Reshaping a nanobody against a head-tail adaptor protein

The starting design was a nanobody that lay against several strands of a head-tail adaptor protein from Eubacteriales, using all three CDR loops and part of its framework. All structures and outcomes here were computed predictions, and none was tested by experiment. Residues are numbered sequentially along each chain, not by an antibody scheme.

Target sequence: MFYETKIEILQSPEDIPIKTIDADVQPYSGSVDFDYGLSLELSKRVFCDADTEISEELYCRIDTVYYKILDIKGWRDHMEIFLYECKRQVV

Starting nanobody: QVQLQESGGGLVQAGGSLRLSCAASGTSGPPFLMGWYRQAPGKEREFVATIDIYAGPIYADSVKGRFTISRDNAKNTVYLQMNSLKPEDTAVYYCAVYPSARRRTAYWGQGTQVTVSS

A model of the two together, with the target as the first chain:
Amino acid sequence: MFYETKIEILQSPEDIPIKTIDADVQPYSGSVDFDYGLSLELSKRVFCDADTEISEELYCRIDTVYYKILDIKGWRDHMEIFLYECKRQVV
Amino acid sequence: QVQLQESGGGLVQAGGSLRLSCAASGTSGPPFLMGWYRQAPGKEREFVATIDIYAGPIYADSVKGRFTISRDNAKNTVYLQMNSLKPEDTAVYYCAVYPSARRRTAYWGQGTQVTVSS
């Protein structure tokens, strides 16, 4: 597993990062379904070491772009994070 | 316990406008998503629009360009401005709230009737 990208973990896009982690960031084409035809499009998939402080309540920043964490899949020694891009400009 | 209070429904002529409001209480801050769904007689409930705090709104294709969703995070309130209404927009409109991304099923309001006459 080659974690060559630093990503910042945030409580919200308006907050300073709570931590920075090393990760493998990949483009991803998929979605998360909600009720009656609502679907949120995912844009990135992230692999990193298992970390219990990272949850779907948080955000991350990769380079200059902010993302909402929509889903996490846990594995034995790592986890997979699925990101929804915040397309509104965060000031 | 999340509670939702909807208002703004009614009877309007085709081509007219209505504005729906929904206030949420019992959340531990601004909800992740707030939105609107609708259900016409004999049909399944369908998605109309949602809006989150930091990403832009999402609309169903059938309402894009005619409806505008907005939210006031200080009041935990979502609005749906409905313009250029058509008879096929007639339905009960339901407010929906998703407190966090972890919850994929909404808390629902009781619904407000919108009737568009020709």

Framework residues Tyr37, Arg45, Phe47 and Trp108 gathered around the target's Asp35, Tyr36 and Leu38. CDR1 covered a largely hydrophobic patch including target Phe34, Leu40 and Leu70. CDR2 reached toward target Pro13 and Cys86, while CDR3 stretched from target Asp35 to the acidic Glu56 and Glu57. Each round was compared with the parent sequence, the best design up to then.

Round one changed Leu33 to Phe, Gly56 to Ser and Arg104 to Lys. Leu33 had rested on target Phe34, Gly56 had grazed target Tyr84 and Arg88, and Arg104 had lain on target Val32 and Phe34, hydrogen bonding to the Leu70 backbone. The variant ranked far worse. Lys104 kept those contacts and Ser56 met target Lys87, but Phe33 moved to target Leu40, perhaps displacing the binder's Phe32, which lost that contact.

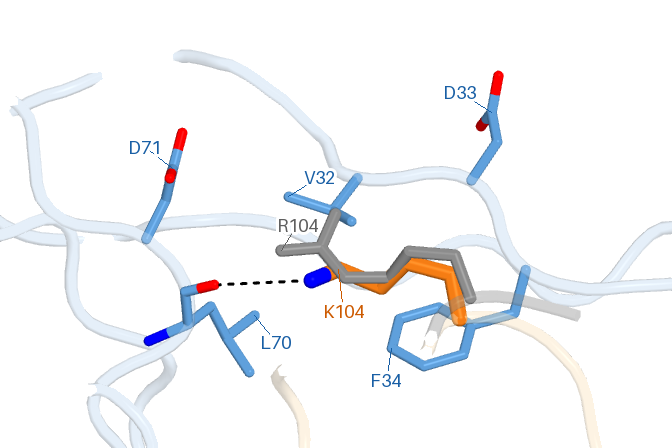
Arg104 to Lys near target Val32, Phe34 and Leu70, with the old side chain gray, the new one orange and target residues blue. Dashes in these pictures mark polar contacts in a single prediction; the text follows the consensus of the predictions, so the two can differ.

Round two combined Leu33 to Met, Tyr98 to Ala and Ser100 to Arg. In CDR3, Tyr98 had touched target Phe34, Asp35 and Leu38 and hydrogen bonded to Asp35, while Ser100 bonded to target Glu57. Computed binding fell sharply. The complex could not be placed reliably, so losing the tyrosine was only a plausible cause.

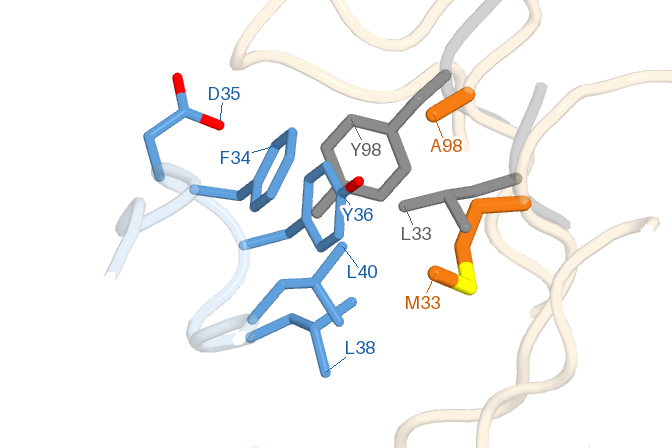
Tyr98 to Ala and Leu33 to Met, with target Phe34, Asp35 and Leu38.

Next came Phe32 to Trp, Tyr54 to Asp and Arg104 to Leu. Phe32 had covered target Leu40, Lys68 and Leu70, and Tyr54 had spanned target Ser12, Pro13, Glu14, Tyr59 and Cys86. This set was expected to reduce affinity. Trp32 added target Phe34, but Asp54 retained only Cys86, and Leu104, lacking a polar side chain, gave up the bond to target Leu70. Either loss could have mattered.

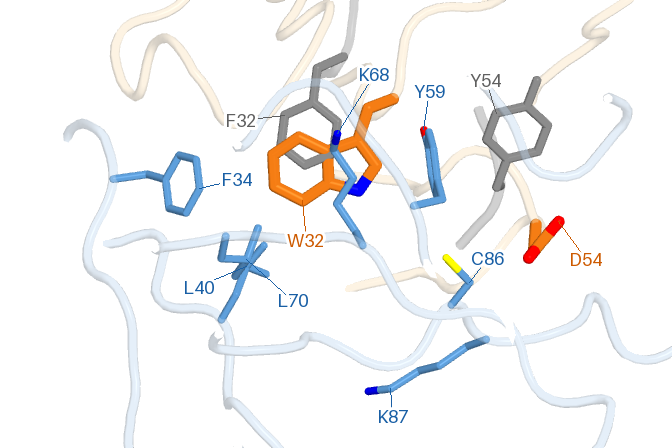
Tyr54 to Asp and Phe32 to Trp, with target Phe34, Leu40, Leu70 and Cys86.

Round four made one substitution in CDR2, Asp52 to Glu, where the aspartate had only brushed target Tyr84. It ranked better and became the parent sequence. Glu52 lay against target Tyr59 and hydrogen bonded to it, suggesting that the extra methylene brought the carboxylate within reach of a partner.

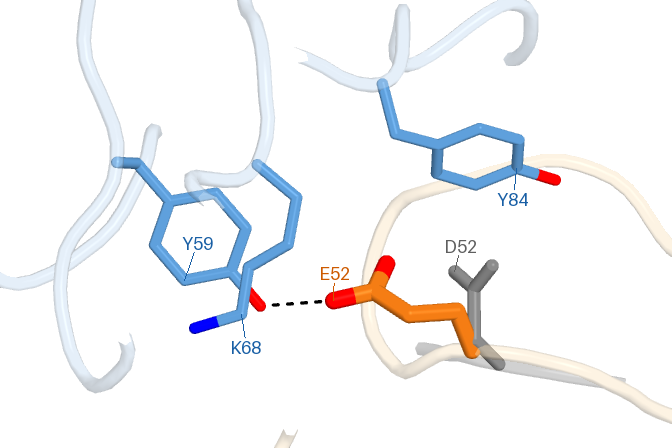
Asp52 to Glu, with target Tyr59, Lys68 and Tyr84.

Round five tried Ala55 to Gly, Gly56 to Tyr and Ser100 to Gly. Ala55 now sat on target Tyr84 and Cys86, its backbone bonded to Arg88, while Gly56 skimmed target Tyr84, Lys87 and Arg88, and Ser100 scarcely reached target Glu57. Computed binding went down. Tyr56 leaned on Lys87 and Arg88, but Gly55 lost the alanine's contacts and framework Phe47 lost its backbone bond to target Tyr36. The bulky ring may have shifted the binder.

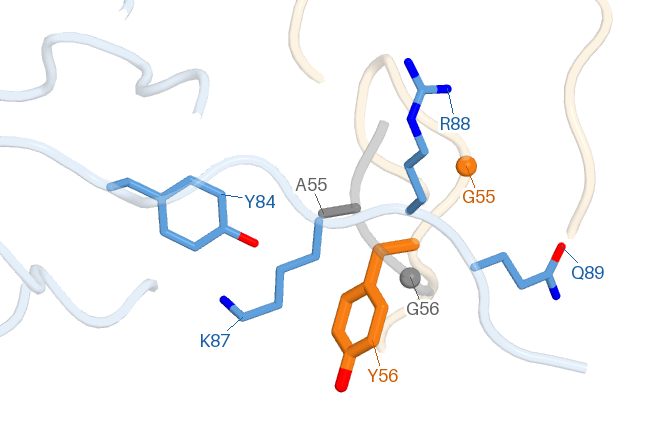
Ala55 to Gly and Gly56 to Tyr, with the old binder laid onto the new pose near target Tyr84, Lys87 and Arg88.

Round six paired Ala55 to Gly and Ser100 to Gly with Tyr54 to Leu. Tyr54 still occupied its original site, with a hydrogen bond to target Ser12. The combination was predicted to be advantageous, and all three substitutions entered the parent sequence. Leu54 settled among target Pro13, Tyr66, Cys86 and Arg88 and bonded backbone to backbone with Gln89. Glu52 lost its bond to target Tyr59 and lay against Tyr84. The glycines, which made little contact, may have let the loops rearrange.

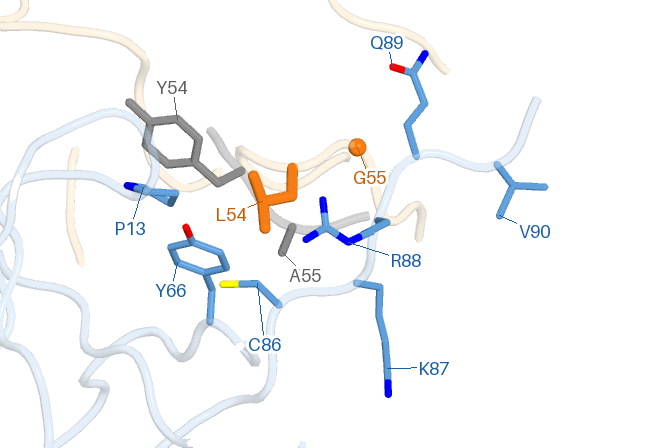
Tyr54 to Leu and Ala55 to Gly, with target Pro13, Tyr66, Cys86, Arg88 and Gln89.

Round seven changed Leu54 to Tyr, taking the leucine from that niche while keeping both glycines. It ranked far worse. The ring returned toward target Ser12 and Glu14, leaving Tyr66, Arg88 and Gln89, and CDR3 lost backbone bonds to target Glu56 and Glu57. Leucine therefore mattered in this background, probably because it suited the niche beside the target's C-terminal tail.

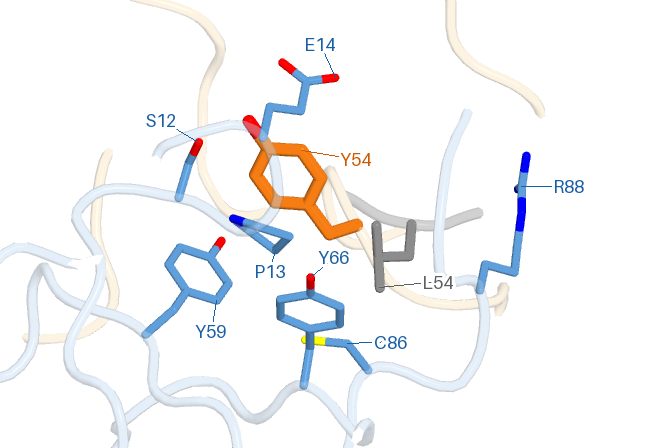
Leu54 to Tyr, with target Ser12, Pro13, Glu14, Tyr66 and Arg88.

Round eight tested Leu33 to Phe alone, at the CDR1 contact with target Phe34. A large drop in affinity was predicted. Phe33 left Phe34 for target Leu40 and Tyr84, so a rigid ring apparently could not fit where leucine had. This might also have explained round one.

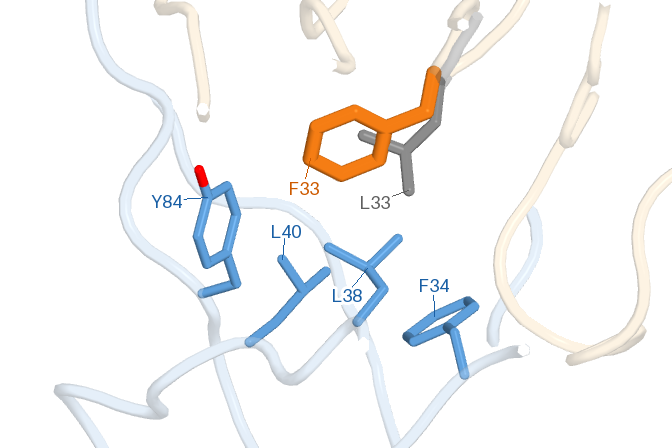
Leu33 to Phe, with target Phe34, Leu40 and Tyr84.

In round nine, the substitution was Thr105 to Tyr, at a CDR3 position on the fringe of target Asp35. It was predicted to be tolerated, with about the same rank, and the parent sequence stayed. Tyr105 found no lasting partner, so its added surface probably went unused.

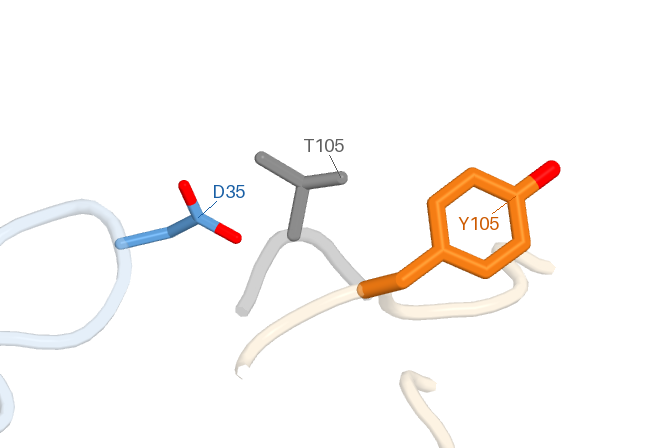
Thr105 to Tyr, with target Asp35.

Round ten brought Leu54 to Trp, Gly56 to Tyr and Tyr98 to His. Leu54 had filled its niche, Gly56 had bonded backbone to backbone with target Lys87, and Tyr98 had bonded to target Asp35. Together these were predicted to be very damaging. Trp54 reached target Tyr59 and Val90 but lost Pro13 and the Gln89 bond, Tyr56 lost the Lys87 bond, and His98 kept only target Phe34. Any of these losses could have contributed.

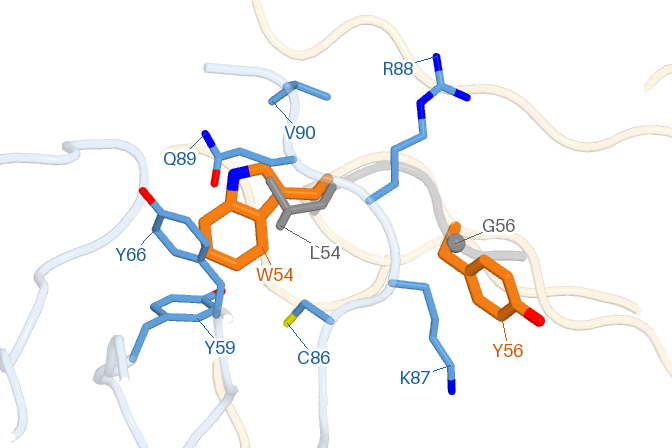
Leu54 to Trp and Gly56 to Tyr, with target Tyr59, Tyr66, Lys87 and Val90.

Round eleven changed Phe32 to Tyr, Thr50 to Ser and Tyr98 to Arg. Phe32 by now also touched target Tyr59 and Tyr84, Thr50 skirted target Leu38, and Tyr98 held target Phe34, Asp35 and Leu38. Computed binding went down steeply. Tyr32 lost Tyr84 and Ser50 had no stable contact. Despite its complementary charge, Arg98 did not pair with Asp35, and framework Tyr37 also let go of it, suggesting that shape mattered there as well as charge.

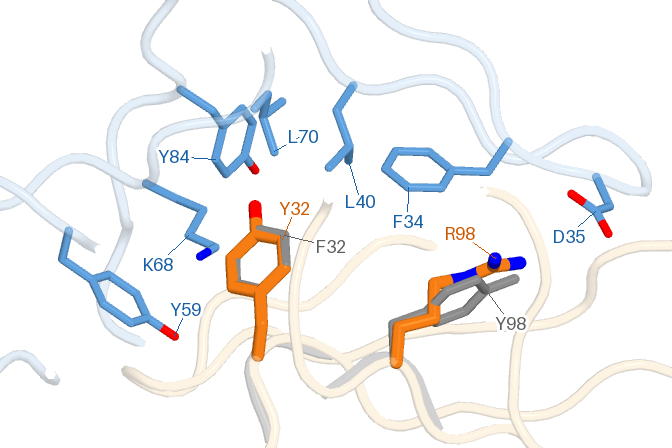
Phe32 to Tyr and Tyr98 to Arg, with target Phe34, Asp35, Leu40 and Tyr84.

Round twelve took Ala106 to Gly, where the CDR3 backbone bonded to target Asp35. The rank was essentially unchanged, and the alanine was kept. Gly106 made the same bond, which presumably had little need of a methyl group.

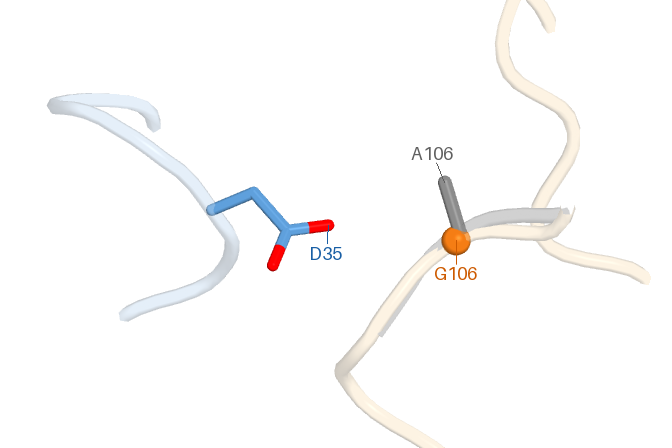
Ala106 to Gly, with target Asp35.

Round thirteen combined Gly55 to Ser, Gly100 to Arg and Arg102 to Ser. Gly55 had hovered by target Lys87, Arg88 and Gln89, and Gly100 by target Glu56, Glu57 and Lys68, while Arg102 formed salt bridges with both glutamates. This was expected to reduce affinity greatly. Ser55 touched target Cys86, Ser102 lost hold of the target, and Arg100 lay on target Tyr59 without restoring the bridges. The positive charge seemed to need its original placement, though no round isolated it.

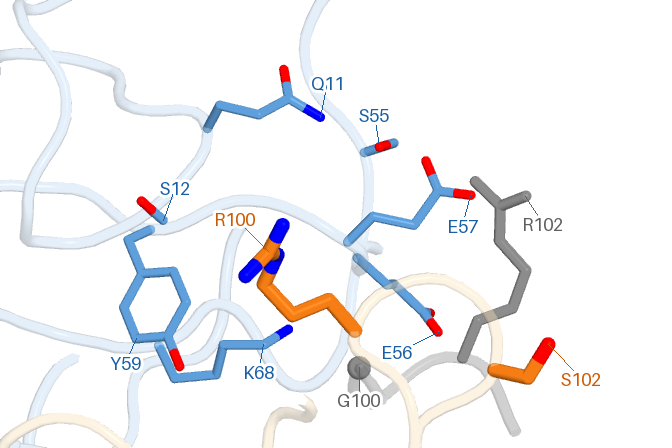
Gly100 to Arg and Arg102 to Ser, with target Glu56, Glu57 and Tyr59.

Round fourteen tried Leu33 to Phe, Gly56 to Glu and Arg104 to Thr. Leu33 had touched target Phe34 and Gly56 target Lys87, and Arg104 had added a salt bridge with target Asp71 to its earlier contacts. The design ranked far worse. Glu56 in the binder kept the Lys87 backbone bond, but the short Thr104 hardly reached the target. Phe33 again moved to target Leu40, and its poor showing alone left the cost of the other changes uncertain.

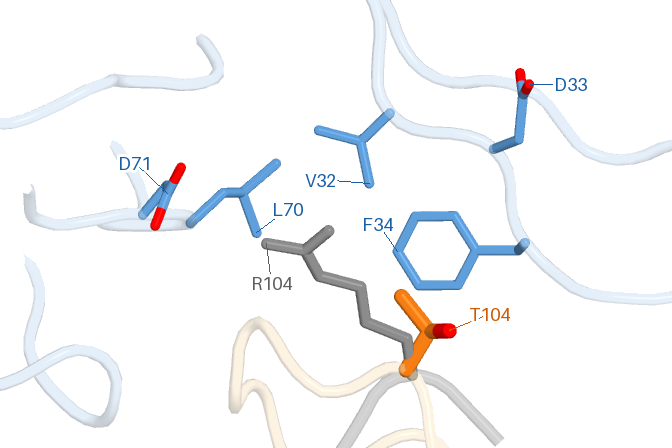
Arg104 to Thr, with target Val32, Phe34, Leu70 and Asp71.

In round fifteen, Leu54 to Val shortened the side chain lying among target Pro13, Tyr66, Cys86 and Arg88. Predicted binding went down. Val54 touched only Pro13, and the bond to target Gln89 passed to Gly55. Valine was probably too short to fill the space.

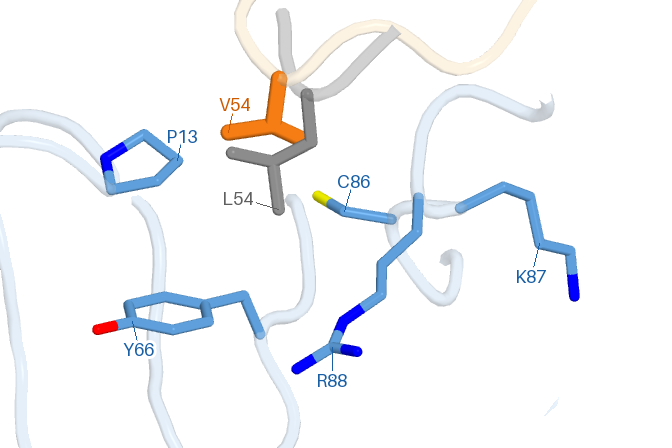
Leu54 to Val, with target Pro13, Tyr66, Cys86 and Arg88.

Round sixteen changed Glu52 to Tyr. The glutamate had lain along target Tyr84, Cys86 and Lys87, bonding to the Lys87 backbone. The substitution was predicted to be severely damaging. Tyr52 kept those contacts, so they did not explain the result. Crowding was possible, since Phe32 lost target Tyr84 and Leu54 lost target Cys86, as was the loss of a negative charge beside the basic tail.

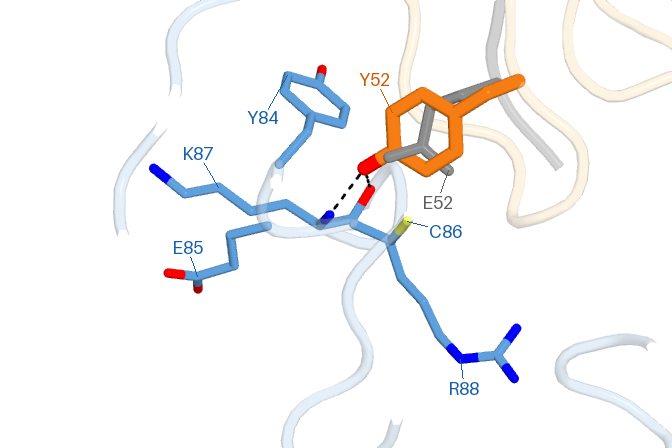
Glu52 to Tyr, with target Tyr84, Cys86 and Lys87.

Round seventeen joined Thr50 to Ser, Leu54 to His and Gly100 to Leu. Leu54 had sat in its niche, while Thr50 and Gly100 had made only glancing contact, near target Leu38 and Glu57 respectively. It ranked much worse. Ser50 and Leu100 remained marginal, and His54 turned toward target Ser12 and Pro13, much as tyrosine had. Leaving the niche was a likely contributor.

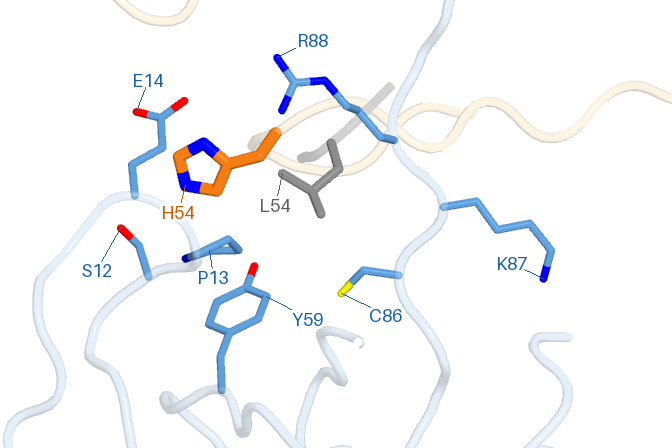
Leu54 to His, with target Ser12, Pro13, Cys86 and Arg88.

Round eighteen replaced Leu54, with its contacts from target Pro13 to Gln89, by Phe. This was expected to reduce affinity. Phe54 kept target Pro13, Tyr66, Arg88 and the Gln89 bond but missed Cys86, and Ala101 lost its backbone bond to target Glu56. A flat ring seemed a poorer fit than branched leucine.

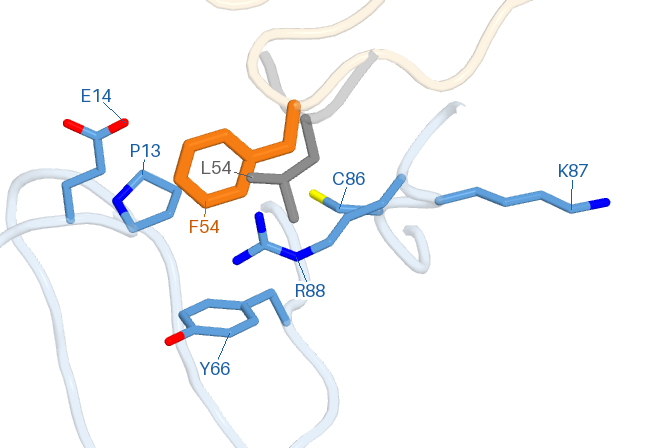
Leu54 to Phe, with target Pro13, Tyr66, Cys86 and Arg88.

The best design overall was the one from round six, carrying Asp52 to Glu, Tyr54 to Leu, Ala55 to Gly and Ser100 to Gly. It ranked far better than the start, and its interface was predicted with confidence.

Final nanobody: QVQLQESGGGLVQAGGSLRLSCAASGTSGPPFLMGWYRQAPGKEREFVATIEILGGPIYADSVKGRFTISRDNAKNTVYLQMNSLKPEDTAVYYCAVYPGARRRTAYWGQGTQVTVSS

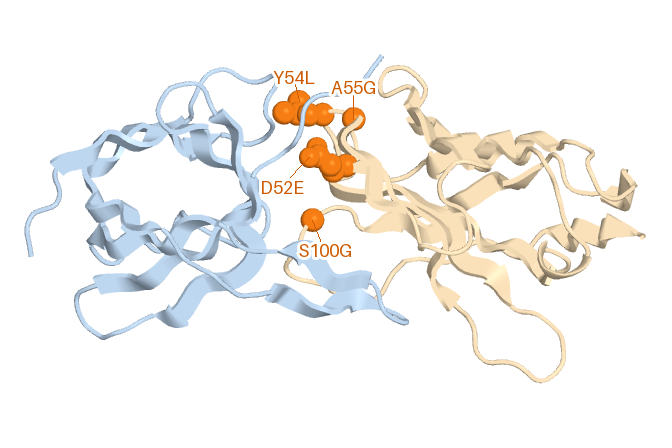
The whole final complex, with the target pale blue, the binder pale orange and the side chains that differ from the start as orange spheres.

For this target, the predictions most clearly favored a medium-sized aliphatic Leu54 among target Pro13, Tyr66, Cys86 and Arg88, a Glu52 reaching along target Tyr84, Cys86 and Lys87, and Leu33 against target Phe34. They disfavored aromatic rings at all three positions, and shorter side chains at 52 and 54. Positions 105 and 106 tolerated the changes tried, without gain.

On evidence from combined substitutions only, the predictions also favored keeping Phe32 on the target's hydrophobic patch, Tyr98 beside target Asp35, and the long, positive Arg102 and Arg104 facing target Glu56, Glu57 and Asp71. Glycines at 55, 56 and 100 accompanied the best pose, though their separate value was not established, and the framework contacts around target Tyr36 were never varied. Overall, the predictions favored side chains sized to their sites and loops close enough to bond with the target's backbone, over added bulk.